# Substitutions in a minibinder against Pit accessory protein

The target was the Pit accessory protein from Parabacteroides sp. PF5-9.

Target sequence: MKLNTFFSRIFIPKEDKFYPILSSMSDNILVGSNLLINLTQTADKEDRRSIYKQIKALETKGDGIVGNLFNELNNTFITPFDREDINALGEELDNVLDCITSAAKRVVMYQPNNLPKQSVKLAMLLKDACLLVQSAVNELRTMKKSPKLIKALCTQLHEIENKADNVYELFIIDIFAKEKDGIELIKLKEIMQEIERATDKADSVGKIIKTIIVKYA

Starting binder sequence: DDDDVIDELLDVLDELEESGVGNTTAVLALASAITSVRENGAESAEETVRIAKAVAEQARKDQ

Here is the predicted structure of the unmutated complex.
């Protein structure tokens, strides 16, 4: 009598394993952003190296999570949304953490005497962006129920990137007007550029998520 | 019920967006409240919901 129910169960896999992987990536990025704030507030060279080692460990963990994502894509016949979008989202999430690590690496490589106040401001904007990324990624599982919430999160993410871009541009104007040591100028510019690049990559995650919403919500 | 509270929070989000410039703190507070209702139920999330509404209302006034 209920033979159709049995066959329906057999042909529809219900694995949601991709959402926990993506969530773990977004959690990892948020931890990295908090460590970067700490790094921008730290002058001691050995403390800077210690914080960088923690950020580098997160980047290594992130590489492992991306590898796991690819393995699950290869071993899963049916995915919750397009395989290319899952892959693009995972890659861009990893790119945010790569930029955080790159900024931290430059702090340790260059050991600037004083980081500008704008470095803390950029790092705090990046944390806000990473909070928005985490929230948006966590809402993907329920995107059909609350698509406007995800869209609002992505809009705020873009506005954070705009603010970060403005902070960076004003910093560039200021440092070119008043920094007399060209080597120090280059060191600070490269560090600040990587922090701003991290916010740009976070905004790109939001753009990918908006594309997913258009297809599936 | 839980869905009614979530719908109410989504209406608050609509009102916030209609008021103009976005407010990251308010949007994150609303998202946190919705998550809390889903995970913990509307009764357990009551304080978080109240705080999110208050943050969103203040954000609209500061426009």

Every structure and binding effect described here was predicted by computer rather than measured.

## 1. D14G and R38H

The first mutant, D14G with R38H, ranked lower than the starting design, which remained the current lead. Binder Asp14, in helix 1, had formed a salt bridge with target Lys148, which glycine could not do. Binder Arg38, in helix 2, had paired with target Glu139 and hydrogen-bonded to Thr142 and Ser146. The shorter, largely uncharged histidine only brushed them.

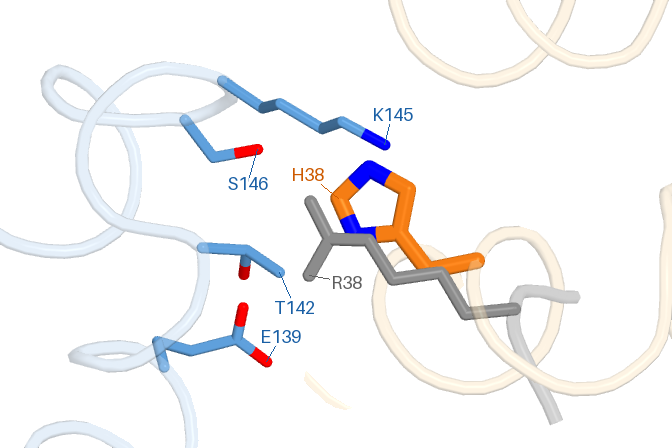
R38H beside target Glu139, Thr142 and Ser146, with the old side chain gray, the new one orange and target residues blue. In every panel, a dashed line is a polar contact in that particular model; the text follows the consensus of the predictions, so the two can differ.

## 2. L28Y and I34M

Together, L28Y and I34M were predicted to be very harmful. Both helix 2 positions kept their hydrophobic partners: target Leu131 and Leu132 for residue 28, and target Leu149 for residue 34. Binder Arg38 lost its hydrogen bond to target Thr142, while binder Thr24 gained packing against target Gln156. These small shifts did not explain so large a drop.

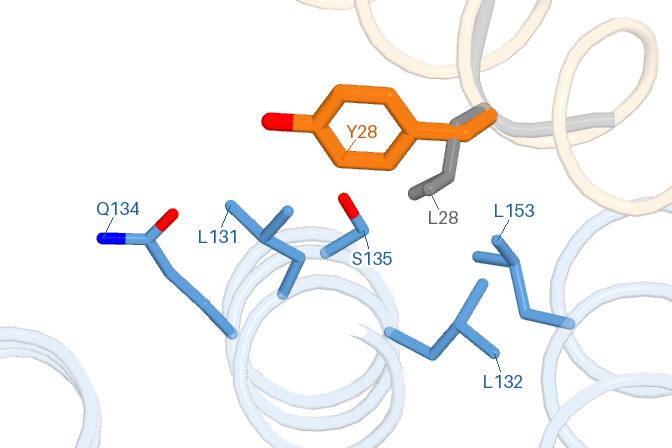
L28Y near target Leu131, Leu132 and Ser135.

## 3. L13Q and G22T

Combining L13Q with the loop substitution G22T lowered the ranking. Binder Leu13 had rested against target Leu149 and Ala152, whereas glutamine kept only Leu149. Binder Asp14 and Ile34 also lost their target contacts. Residue 22 stayed peripheral, so a polar amide on a hydrophobic patch was the likelier cause.

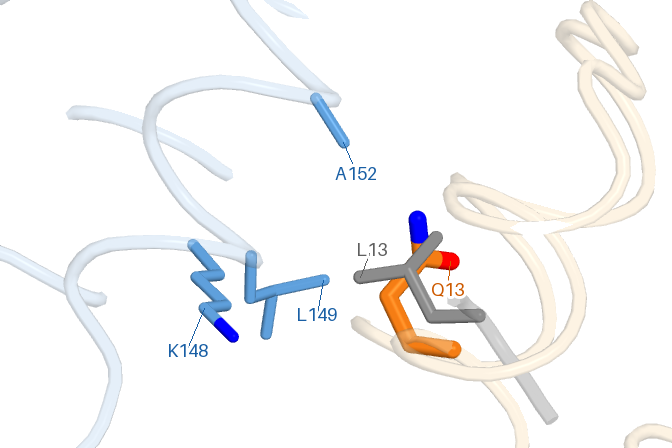
L13Q with target Lys148, Leu149 and Ala152.

## 4. E17M and R38K

The mutant carrying E17M and R38K ranked higher and became the current lead. In helix 1, binder Glu17 had hardly reached target Ala152, but methionine lay against both Ala152 and Thr155. Binder Lys38 preserved the salt bridge and hydrogen bonds made by arginine. The added nonpolar packing plausibly helped, although neither substitution was tested alone and contacts also shifted at binder Thr24 and Val27.

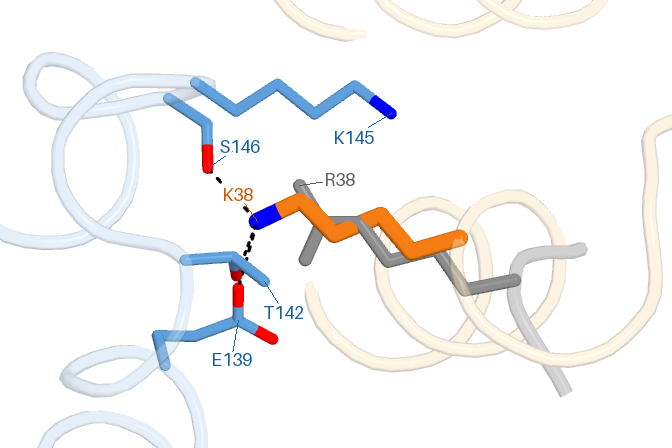
R38K facing target Glu139, Thr142 and Ser146.

## 5. L13F, T24I, L28V and K38R

With L13F, T24I, L28V and K38R, the design ranked far below the current lead. Binder Phe13 kept leucine's partners, and Ile24 and Val28 added contacts with target Ile160 and Ser135, respectively. However, isoleucine lacked the hydroxyl through which binder Thr24 had bonded to target Gln156. Binder Arg38 kept only the hydrogen bond to target Ser146. The lost polar interactions may have outweighed both the extra packing and a new salt bridge from binder Glu39 to target Arg141.

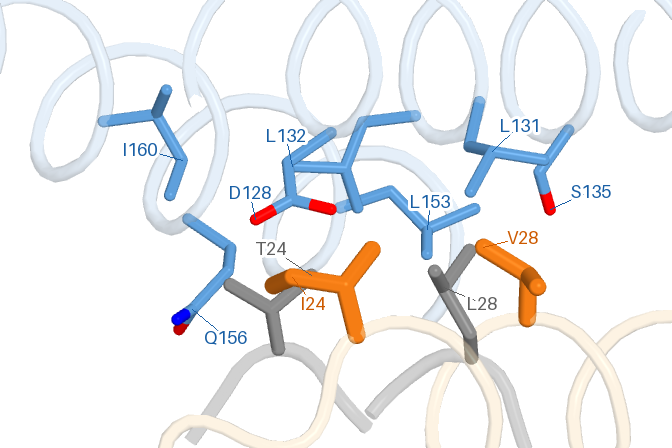
T24I and L28V among target Asp128, Leu131, Leu132, Ser135, Gln156 and Ile160.

## 6. N23L and K38L

Predictions marked N23L with K38L as strongly harmful. Binder Asn23, in the loop, had only grazed target Gln156, while binder Lys38 had engaged target Glu139, Thr142 and Ser146. The mutant could not be placed reliably on the target, leaving its contacts unknown. One plausible cause was that leucine offered neither the charge nor the hydrogen-bond donors of lysine.

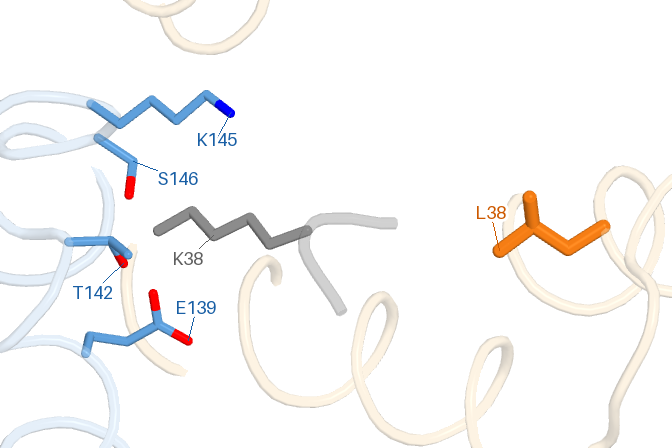
K38L near target Glu139, Thr142 and Ser146, with the mutant superimposed on the earlier design's pose.

## 7. L10E, D14E, T35R and N40E

The combination of L10E, D14E, T35R and N40E was predicted to be helpful, and all four were carried forward. Binder Leu10, in helix 1, had simply leaned on target Ser146. Glutamate kept that contact and accepted hydrogen bonds from the backbone of target Lys148 and Leu149, near the start of a helix, where exposed amides generally suit a carboxylate. Binder Glu14 maintained the salt bridge to target Lys148, and binder Asp11 added another.

In helix 2, binder Arg35 replaced threonine's hydrogen bond to target Glu139 with a salt bridge and bonded to the backbone of target Asn138. Binder residue 40 made no lasting contact in either form. No single substitution could be credited.

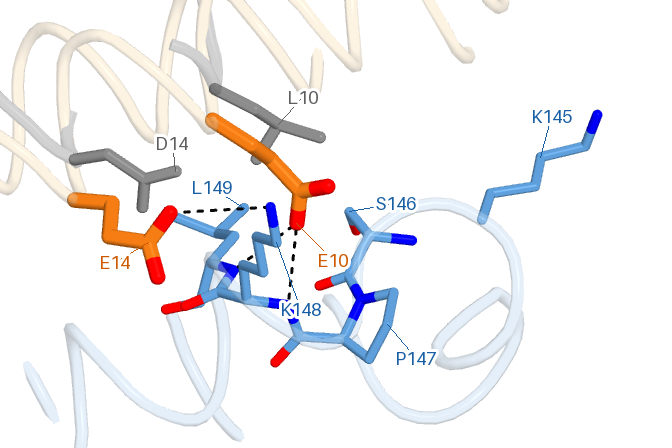
L10E and D14E alongside target Ser146, Lys148 and Leu149.

## 8. I6V, E14L, I34M and R35K

Introducing I6V, E14L, I34M and R35K sent the ranking much lower. Binder Leu14 could not form the salt bridge with target Lys148, and binder Lys35 scarcely reached target Asn138 and Glu139. Binder Glu10 also lost its hydrogen bonds to the target backbone. Binder residue 6 had been marginal and Met34 still met target Leu149, so the polar losses offered the most visible explanation.

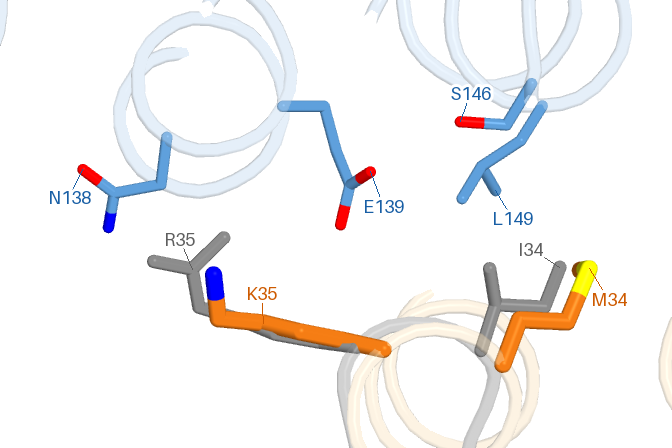
R35K and I34M with target Asn138, Glu139 and Leu149.

## 9. N23S and K38S

The pair N23S and K38S was predicted to be harmful. Binder residue 23 remained at the fringe, but Ser38, short and neutral, kept none of lysine's interactions with target Glu139, Thr142 and Ser146. Binder Glu10 lost some contacts too. The result suggested that position 38 needed reach and positive charge.

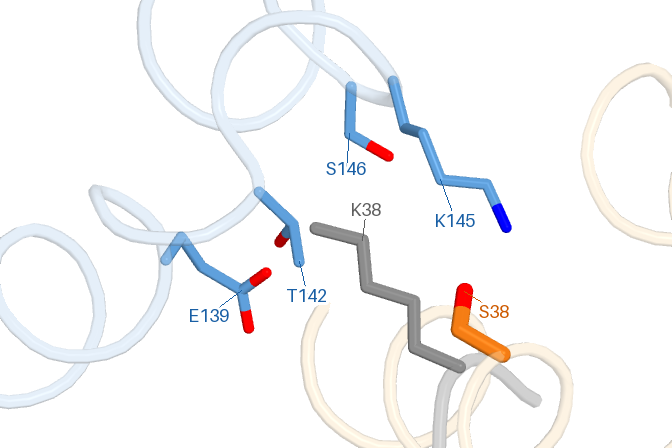
K38S opposite target Glu139, Thr142 and Ser146.

## 10. G22A and L30F

Adding G22A and L30F gave a higher-ranking mutant, which took over as the current lead. Binder Ala22, like glycine, only skimmed target Gln156. In helix 2, binder Phe30 came just within reach of target Leu149, where leucine had made no persistent contact. The contacts did not account for the gain.

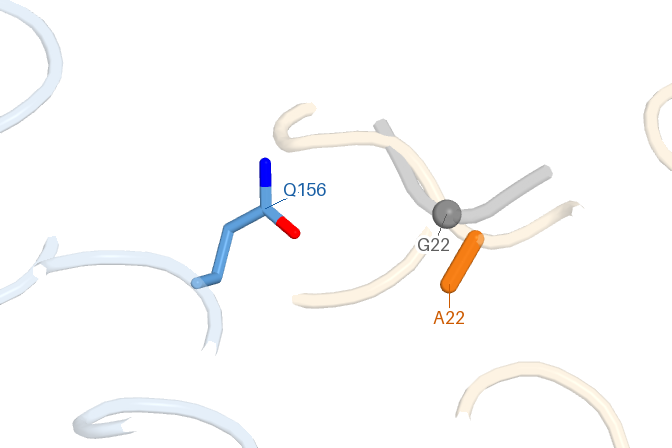
G22A near target Gln156.

## 11. V12L and N23T

V12L with N23T was predicted to be harmless, but brought no clear gain and was not kept. Binder residue 12, in helix 1, stayed off the interface, and Thr23 approached target Gln156 as faintly as asparagine had.

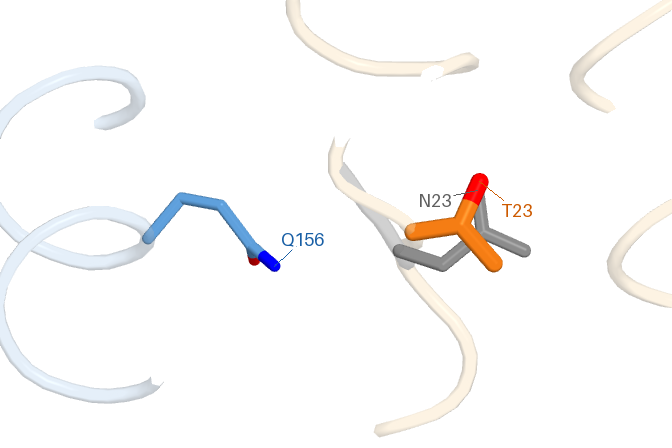
N23T beside target Gln156.

## 12. D1G and N23T

Pairing D1G with N23T left the ranking about level, so the current lead stood. The binder's first residue had no stable target contact before or after, and residue 23 again only grazed target Gln156.

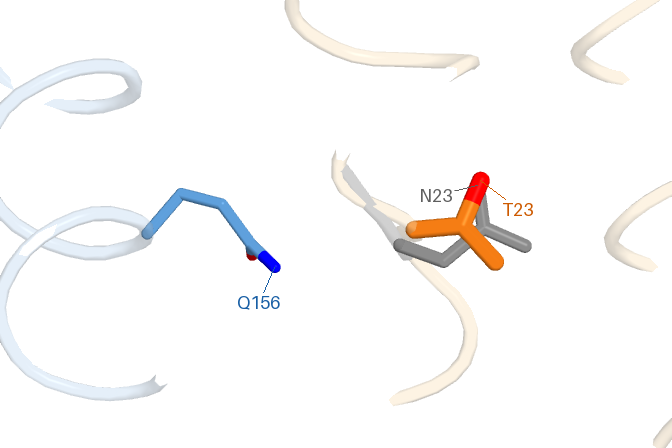
N23T shown with target Gln156.

## 13. T24V and K38R

The T24V and K38R mutant ranked below the current lead. Valine resembled threonine in shape and extended the packing to target Gln156 and Ile160, but gave up the hydrogen bond to Gln156. Binder Arg38 retained most of lysine's interactions, except the bond to the backbone of target Thr142. Binder Glu10 lost its bonds to the target backbone, though it gained one to Ser146. As in mutant 5, more packing apparently failed to repay the lost hydrogen bonds.

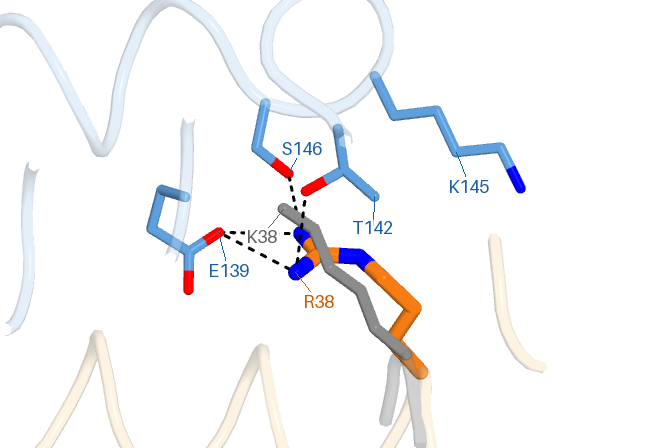
K38R next to target Glu139, Thr142 and Ser146.

## 14. E10L, L28I, I34M and R35P

E10L, L28I, I34M and R35P were jointly predicted to be very harmful. No dependable binding geometry emerged, so any explanation was tentative. Leucine removed the binder carboxylate that had bonded to the backbone of target Lys148 and Leu149. Binder Arg35 had only slight target contact by this stage, but proline could have distorted helix 2, where the packing residues Leu28 and Ile34 were also replaced.

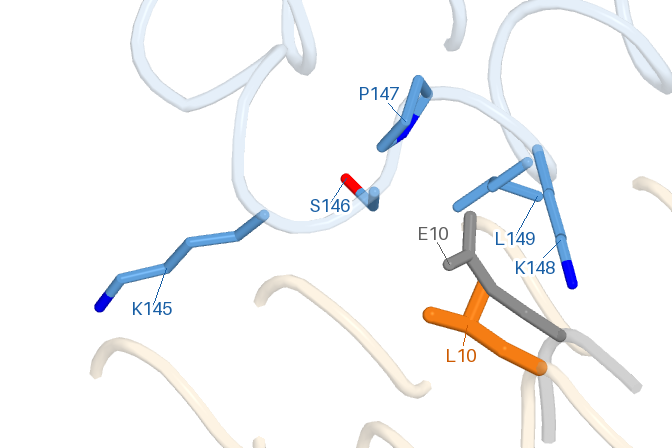
E10L near target Ser146, Lys148 and Leu149.

## 15. E18S and N23T

E18S combined with N23T ranked about the same as the current lead and was not adopted. Binder residue 18, in helix 1, had no regular target partner as either glutamate or serine, and residue 23 stayed at the edge of the interface.

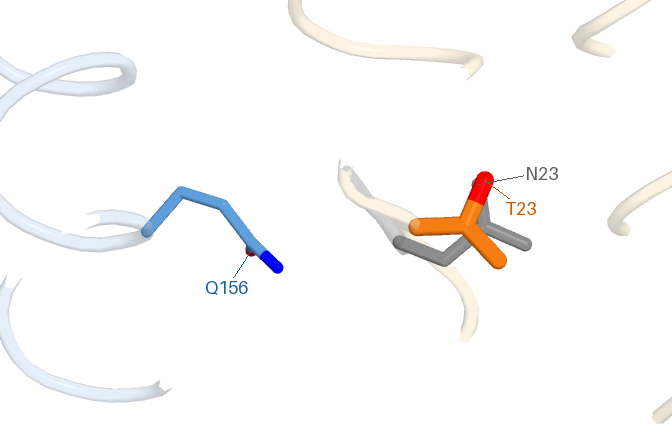
N23T and nearby target Gln156.

## The final design and what the predictions favored

Mutant 10 was the best overall and ranked far higher than the starting design. It carried L10E, D14E, E17M, G22A, L30F, T35R, R38K and N40E.

Final binder sequence: DDDDVIDELEDVLEELMESGVANTTAVLAFASAIRSVKEEGAESAEETVRIAKAVAEQARKDQ

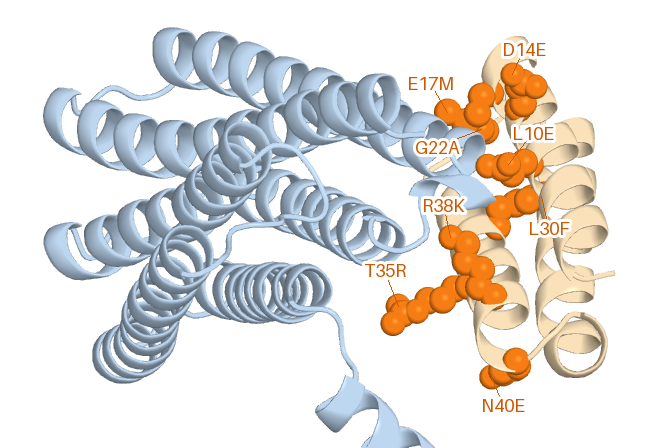
The final complex, with the target pale blue, the binder pale orange and side chains that differ from the start as orange spheres.

The predictions favored a hydrophobic center on the binder. Leu13, Ala31 and Ile34 covered target Leu149, Met17 met target Ala152 and Thr155, Val27 met target Leu153, and Leu28 lay on target Leu131 and Leu132.

Around that center, they favored polar anchors on the binder: glutamate at 10 for the target backbone at Lys148 and Leu149, acidic residues at 11 and 14 for target Lys148, and threonine at 24 for target Gln156. Position 38 did best with a long, positive side chain, lysine in the final design, facing target Glu139, Thr142 and Ser146. Binder positions 1, 12, 18 and 23 tolerated some change.

The predictions disfavored mutants that removed the charge at 10, 14 or 38, removed the hydroxyl at 24, replaced Leu13, Leu28 or Ile34, or put proline in helix 2. Because substitutions always came in groups, each of these preferences remained an inference.